The target is a VOC domain-containing protein from Alphaproteobacteria.

Target sequence: MPKFINHVDHVAYLSSWENLDANIAHLEAVTGATLDRNEKPEQGAVICVDWSAGLEVVAPLPGGSPEGAALRARLESHGEGVVAVIYGVEDLEAHKAKLEAKGYEIGPLMGGERGEPWTNILLRERFGPPIMGTWTVFSEIDYDEGLIRYVDVKEMARAE

Starting binder: MLNAIIAMIPEALERMDKTDDEDEIEEIAEKLLEDIDRFFKDDPEKREEWKNFVRRVYKKKKR

A model of the two together, with the target as the first chain:
């Protein structure tokens, strides 16, 4: 299946712990998504994702751990909402080099390590610049055919 | 671990971008570097990669 170049892959929301269940229920009700919940105490957070729907919700775990401090600070300063937009790219390293040539600072590689069931999607990501109050992430995602279905709009138009 | 960095790094970098106060920018950067030391205490290669990224962004923010 061909990858889309420079497409929006998913968005990441920040939710409080207290509102998380309600926020997930609303997203699922309006989109039909099913977000899988993954608690990450080492990150002070719970991470809820439906990769095929392009939705991620992160919330700090209760208890005030140092690992969750940045998420709590963001909640206090900005409230809940979209905190990042993740763009799918065909070749992450080539994209990074292109952006660096334009003067952007691109972050270190994230992901691509085995060890969790969701890493079967093989997420390779790097931070880009902030744009309009949200963070930009570039992701080289090797979609499993069972997770994401693509429709070729040009092919459909011709088949009429 | 990786998702905590996704949340932590953007928040700090956005705060640095919103201010022209060089002392405030330096304070935010120093705290972010401390957080990176804590999160990557057992992975010195990743620790240094992330700290260098923060340093590059901080230097570009300065005039």
């Amino acid at each position: 299946m061909p990858k889309f170049i420079n497409h929006v892959d998913h968005v990441a929301y920040l939710s409080s712990w207290e509102n998380l269940d309600a926020n997930i229920a609303h997203l699922e009700a309006v989109t039909g998504a099913t977000l899988d919940r993954n608690e990450k105490p080492e990150q002070g957070a719970v991470i809820c994702v439906d990769w095929s729907a392009g939705l991620e919700v992160v919330a700090p775990l209760p208890g005030g751990s140092p690992e969750g401090a940045a998420l709590r600070a963001r909640l206090e300063s900005h409230g809940e909402g979209v905190v990042a937009v993740i763009y799918g790219v065909e070749d992450l390293e080539a994209h990074k080099a292109k952006l660096e040539a334009k003067g952007y600072e691109i972050g270190p590689l994230m992901g691509g390590e085995r060890g969790e069931p969701w890493t079967n999607i093989l997420l390779r990501e790097r931070f880009g610049p902030p744009i309009m109050g949200t963070w930009t992430v570039f992701s080289e995602i090797d979609y499993d055919e069972g997770l994401i279905r693509y429709v070729d709009v040009k092919e459909m138009a011709r088949a009429e | 671990m990786l998702n905590a960095i996704i949340a932590m790094i953007p928040e700090a970098l956005e705060r640095m971008d919103k201010t022209d106060d060089e002392d405030e920018i330096e304070e935010i950067a120093e705290k972010l570097l401390e957080d990176i030391d804590r999160f990557f205490k057992d992975d010195p290669e990743k620790r240094e990669e992330w700290k260098n990224f923060v340093r590059r962004v901080y230097k570009k923010k300065k005039r």

All structures and outcomes here were computed, not measured.

Trial 1 was I9K+R38K. The binder's Ile9, in helix 1, lay against the target's Phe127, and Arg38, in helix 2, grazed its Pro66. The short version: likely no change in predicted binding, so the start remained the running best. The binder shifted and neither lysine found a steady partner, suggesting that neither original contact was essential.

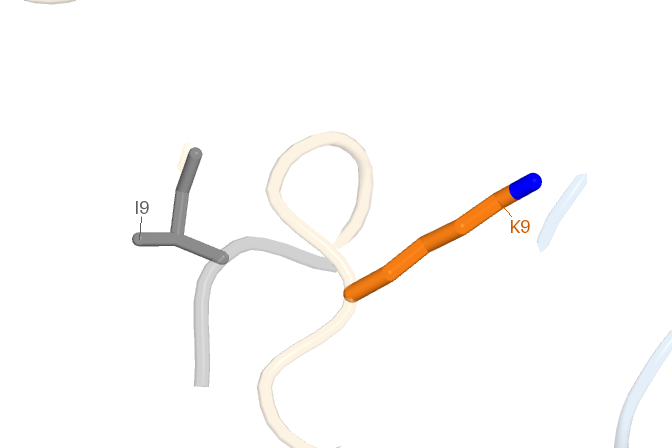
I9K, with the old binder laid onto the new pose and no target residue near enough to draw (close-ups show old side chains gray, new ones orange and target residues blue). Here and below, any dashes link polar atoms that lie close in one sampled model; the description keeps to bonds found in a majority of the models.

Trial 2 was I5F+A7R+E14K+K46F. In helix 1, Ile5 brushed the target's Phe127, Ala7 met its Leu71 and Glu14 formed a salt bridge with its Arg74. Lys46, in helix 3, hydrogen-bonded to the target's Leu109 backbone. Relative to the running best, these mutations weakened the predicted association and were dropped. The binder could not be placed reliably. Crowding at position 7 or repulsion between Lys14 and Arg74 are possible causes.

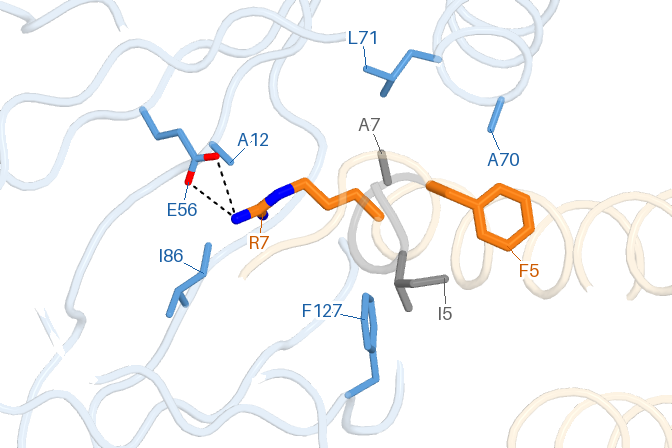
A7R and I5F, with target residues including Ala70, Leu71 and Phe127.

Trial 3 was M1D+E49K. Met1, in the N-terminal loop, made a backbone hydrogen bond to the target's Gln43, and Glu49, in helix 3, rested on its Pro108. The pair probably impaired binding in the model and was discarded. The pose was too uncertain to show which charge change mattered.

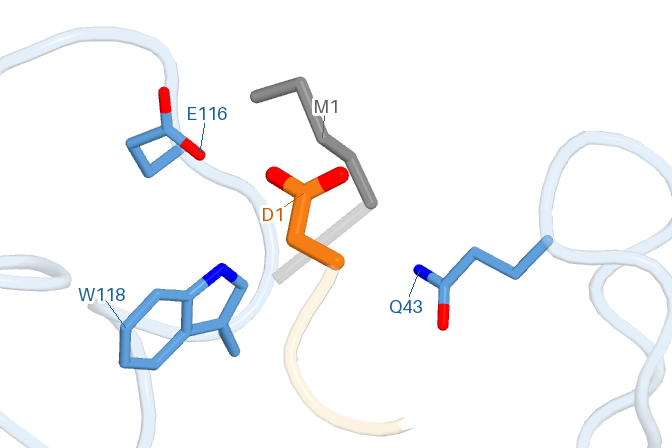
M1D, with the target's Gln43, Glu116 and Trp118.

Trial 4 was L13F+F39Y. Leu13, in helix 1, touched the target's Trp135, and Phe39, in helix 2, its Glu67. In short, predicted binding was about the same, and neither was kept. Phe13 still met Trp135, while Tyr39 only skimmed the target's Gln43. One hydrophobic side chain apparently served as well as another at 13.

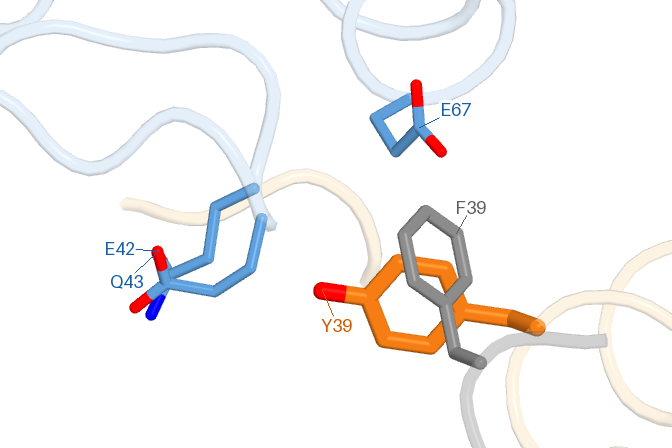
F39Y, with the target's Glu42, Gln43 and Glu67.

Trial 5 was L2Y+R38W. Leu2, in the N-terminal loop, sat against the target's Met110, and Arg38 was at the edge of its Pro66. Compared with the running best, the pair left the predicted association essentially unaltered and was set aside. Trp38 settled on Pro66, but Tyr2 lost Met110 and merely brushed the target's Gln43, so gain and loss may have cancelled.

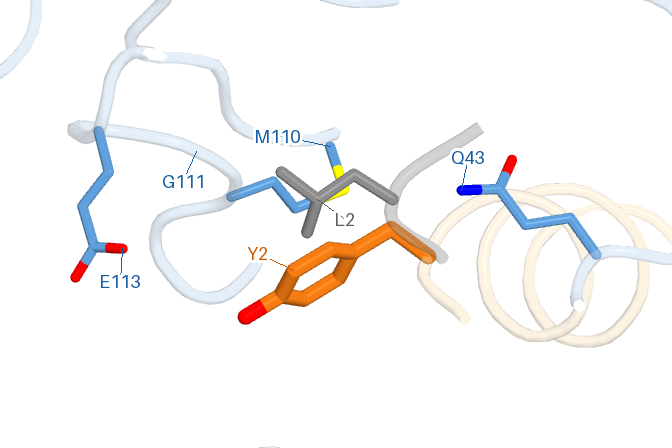
L2Y, with the target's Gln43, Met110, Gly111 and Glu113.

Trial 6 was R38M+F53T. Arg38 hardly reached the target, whereas Phe53, in helix 3, covered its Glu105 to Pro108 loop and Phe127. These mutations probably hurt modelled binding and were not kept. No dependable pose emerged. F53T is the likelier cause, since threonine cannot span the surface an aromatic ring covers, but it was not tested alone.

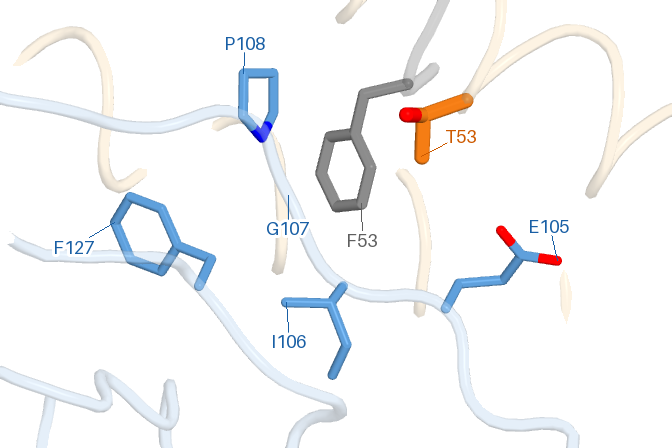
F53T, with the target's Glu105 to Pro108 and Phe127.

Trial 7 was E11R+L13N. Glu11, in helix 1, formed a salt bridge with the target's Arg74, and Leu13 touched its Trp135. The short version: likely worse predicted binding, so both were dropped. The binder's placement was again uncertain. Arg11 may have been repelled by Arg74, and Asn13 may have destabilized the helix.

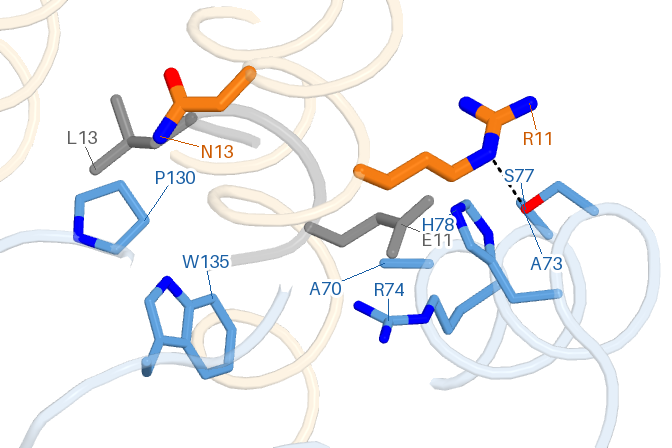
E11R and L13N, with target residues including Arg74, Pro130 and Trp135.

Trial 8 was P10F+F39D. Pro10, in helix 1, contacted the target's Phe127 and Trp135, making a backbone hydrogen bond to the latter, and Phe39 met its Glu67. Against the running best, the predicted association hardly moved, and the start stayed. Phe10 touched both rings but lost the hydrogen bond, and Asp39 had no lasting partner. Extra bulk at 10 seemed to add little.

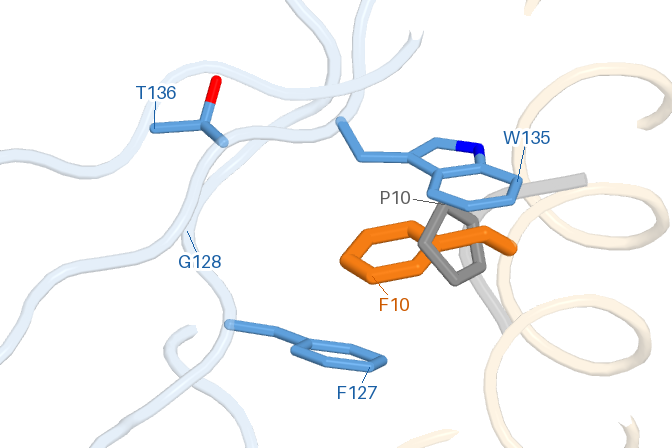
P10F, with the target's Phe127, Gly128, Trp135 and Thr136.

Trial 9 was I6V+L13R. Ile6, in helix 1, lay against the target's Met110 and Phe127, and Leu13 against its Trp135. The pair probably improved modelled binding and became the running best. Val6 kept Phe127, while Arg13 reached the target's Pro129 and Pro130 and hydrogen-bonded to its Glu105 and Gly128 backbones. The binder's Ala7 also picked up Trp135. Either arginine's reach or a closer fit around the smaller valine could have helped.

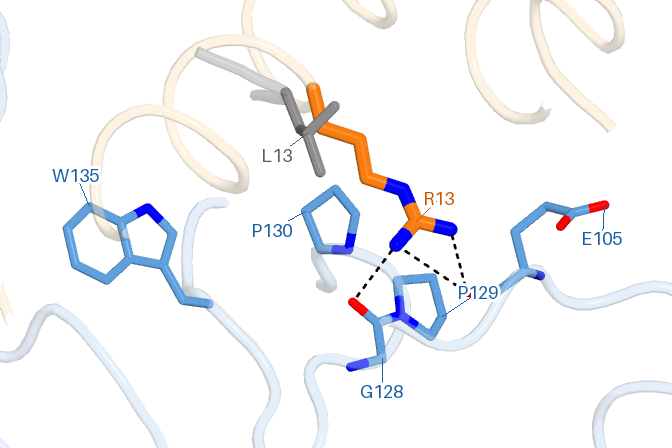
L13R, with the target's Glu105, Gly128 to Pro130 and Trp135.

Trial 10 was L2V+R47A. Leu2 now touched the target's Trp118 and Leu123, while Arg47, in helix 3, had no steady partner. In brief, binding was predicted to be better, and both were carried forward. Val2 nestled against the target's Val58 and Trp135 and made a backbone hydrogen bond to its Glu56. Met1 gained Trp118, though Arg13 lost its hydrogen bonds. Ala47 stayed off the interface, so a better-seated N-terminus is the likelier explanation.

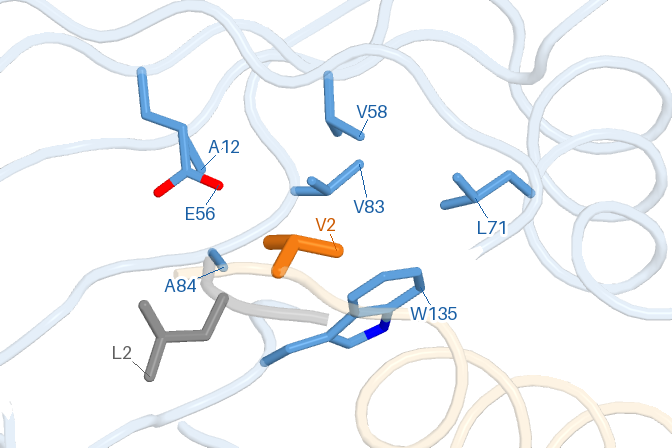
L2V, with the old binder laid onto the new pose and target residues including Glu56, Val58 and Trp135.

Trial 11 was P10G+F39V. Pro10 lay against the target's Phe127 and Trp135, and Phe39 against its Gln43 and Glu67. Relative to the running best, the pair strengthened the predicted association and was kept. Gly10 made a backbone hydrogen bond to Trp135, while Val39 had no steady contact. Removing the proline ring may have let helix 1 sit closer.

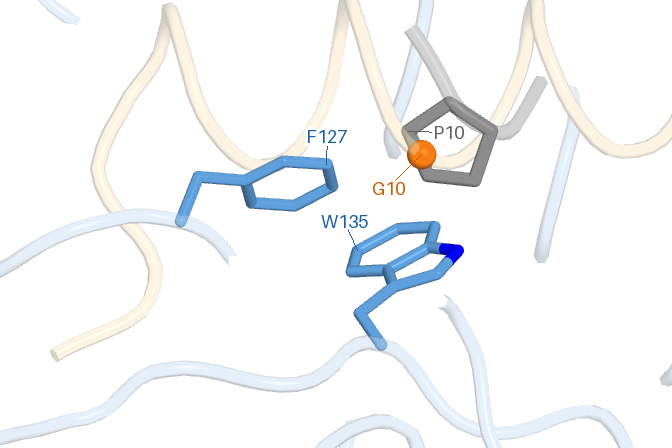
P10G, with the target's Phe127 and Trp135.

Trial 12 was M1G+R38N. Met1 was now tucked among the target's Trp51, Glu56 and Trp118, with a backbone hydrogen bond to its Glu125, and Arg38 still grazed its Pro66. The mutations probably impaired predicted binding and were dropped. Gly1 retained only the hydrogen bond, and Asn38 had no steady partner. Emptying the space between the tryptophans was the likely cost.

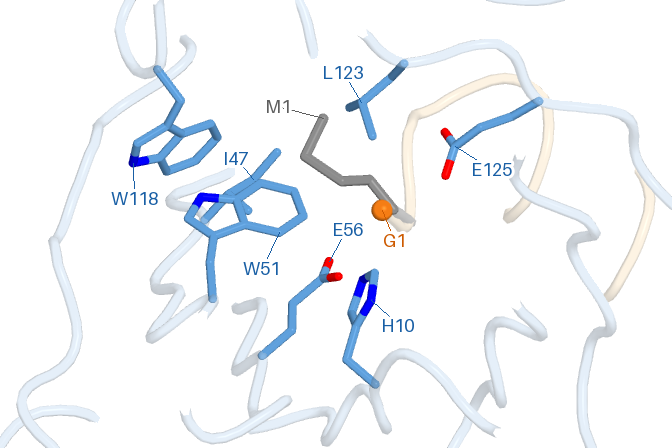
M1G, with target residues including Trp51, Glu56, Trp118 and Glu125.

Trial 13 was M1K+I5K+E14D+R38E. Met1 filled that same pocket, and Ile5 and Arg38 skimmed the target's Met110 and Pro66, respectively. Glu14 paired with its Arg74 and hydrogen-bonded to its His78. The short version: likely worse predicted binding, and none was kept. Lys5 met Met110, Asp14 held the salt bridge and Glu38 had no steady contact. Lys1 kept Trp118 and Glu125 but lost Trp51 and Glu56, perhaps because a charged tip fits that pocket poorly.

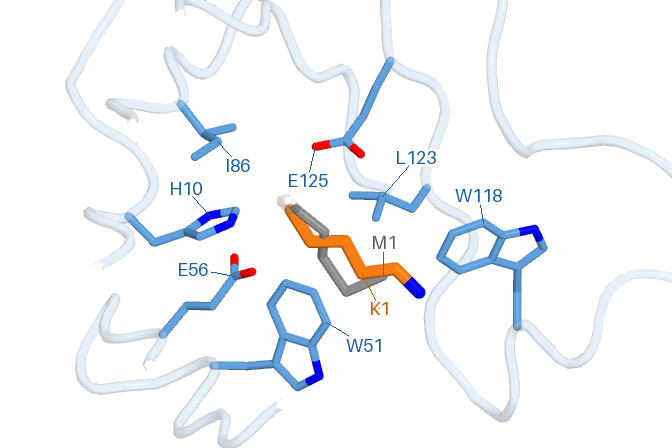
M1K, with target residues including Trp51, Glu56, Trp118 and Glu125.

Trial 14 was R13T+R56K. Arg13 lay along the target's Phe127 and Pro130, and Arg56, in helix 3, formed a salt bridge with its Glu105. Next to the running best, the predicted association was about unchanged, so neither was adopted. Thr13 lost its contacts, and Lys56 touched Glu105 without the bridge. Neither arginine appeared indispensable.

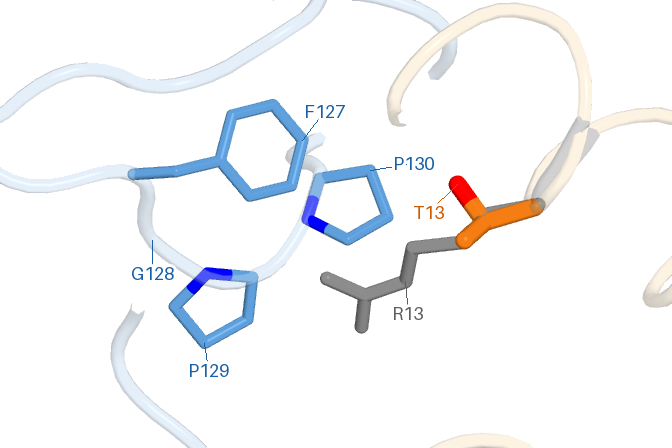
R13T, with the target's Phe127 to Pro130.

Trial 15 was M1N+A7G. Met1 occupied the target's tryptophan pocket, and Ala7 fitted against its Leu71 and Trp135. The pair probably impaired modelled binding by a large margin and was discarded. Asn1 only brushed the pocket's lining, and Gly7 only grazed the target's Ala70 and Trp135. Loosening both hydrophobic anchors at once could explain the size of the drop.

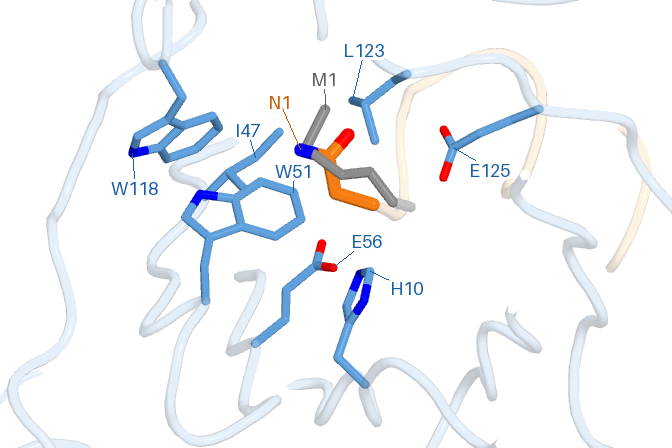
M1N, with target residues including His10, Trp51, Trp118 and Glu125.

Trial 16 was E11Q+R13Q+E14D+K61L. Glu11 touched the target's Ala73, Arg13 its Phe127 and Pro130, and Glu14 its Arg74 and His78. Lys61, in helix 3, had no steady partner. In short, predicted binding was better, and the set became the running best. Gln11 added the target's Ala70, Gln13 kept arginine's contacts and Leu61 stayed clear. Asp14 retained the salt bridge, nestled against Arg74 and His78, and hydrogen-bonded to the target's Trp135. The shorter acid may fit better, though its presence in trial 13 shows it was no guarantee.

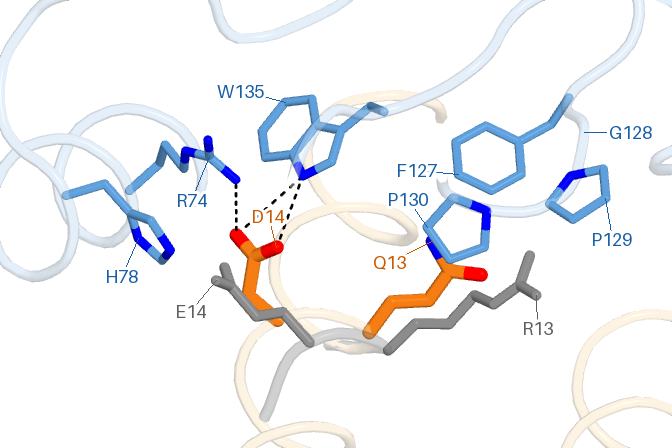
R13Q and E14D, with target residues including Arg74, His78, Phe127, Pro130 and Trp135.

Trial 17 was I9A+Q13R. Ile9 touched the target's Phe127, and Gln13 its Phe127 and Pro130. Relative to the running best, the pair strengthened the predicted association and was kept. Ala9 still met Phe127, while Arg13 touched only Pro130. The contacts do not explain the gain.

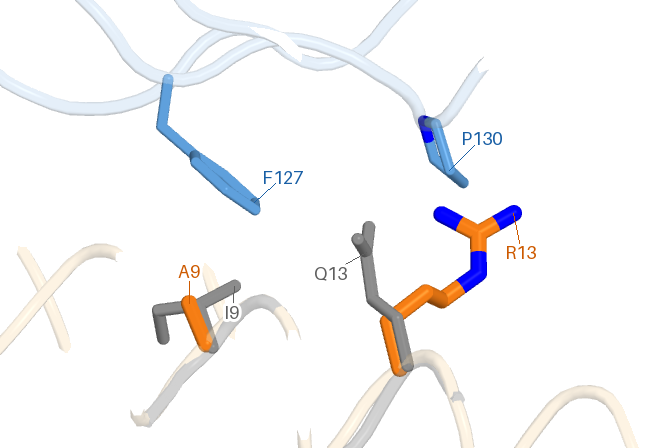
Q13R and I9A, with the target's Phe127 and Pro130.

That design was the overall best, with a confidently modelled interface and far better predicted binding than the start. It carried L2V+I6V+I9A+P10G+E11Q+L13R+E14D+F39V+R47A+K61L.

Final binder: MVNAIVAMAGQARDRMDKTDDEDEIEEIAEKLLEDIDRVFKDDPEKAEEWKNFVRRVYKKLKR

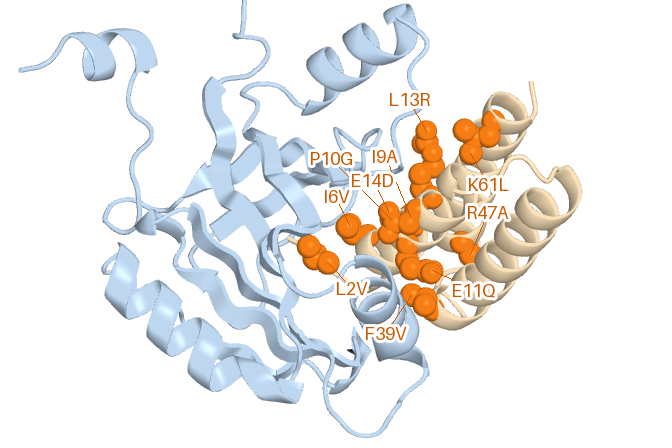
The final complex, with the target pale blue, the binder pale orange and side chains that differ from the start as orange spheres.

Since mutations always came in groups, single-position preferences are inferences. The predictions favor methionine at binder position 1, between the target's Trp51 and Trp118, and valine at 2, against its Val58 and Trp135. Along helix 1 they favor compact residues (Val6, Ala7, Ala9, Gly10) facing the target's Phe127 and Trp135. Neutral Gln11 and acidic Asp14 suit the target helix carrying Arg74, while position 13 is more tolerant.

In helix 3, the favored design retains aromatic Trp50 and Phe53 over the target's Pro108 and Phe127, and basic Arg56 and Lys60 beside its Glu105, although Trp50 and Lys60 were never varied. Positions 38 and 39 appear to contribute little directly. The predictions argue against glycine or polar residues at 1, glycine or arginine at 7, positive charge at 11 or 14, and shrinking Phe53.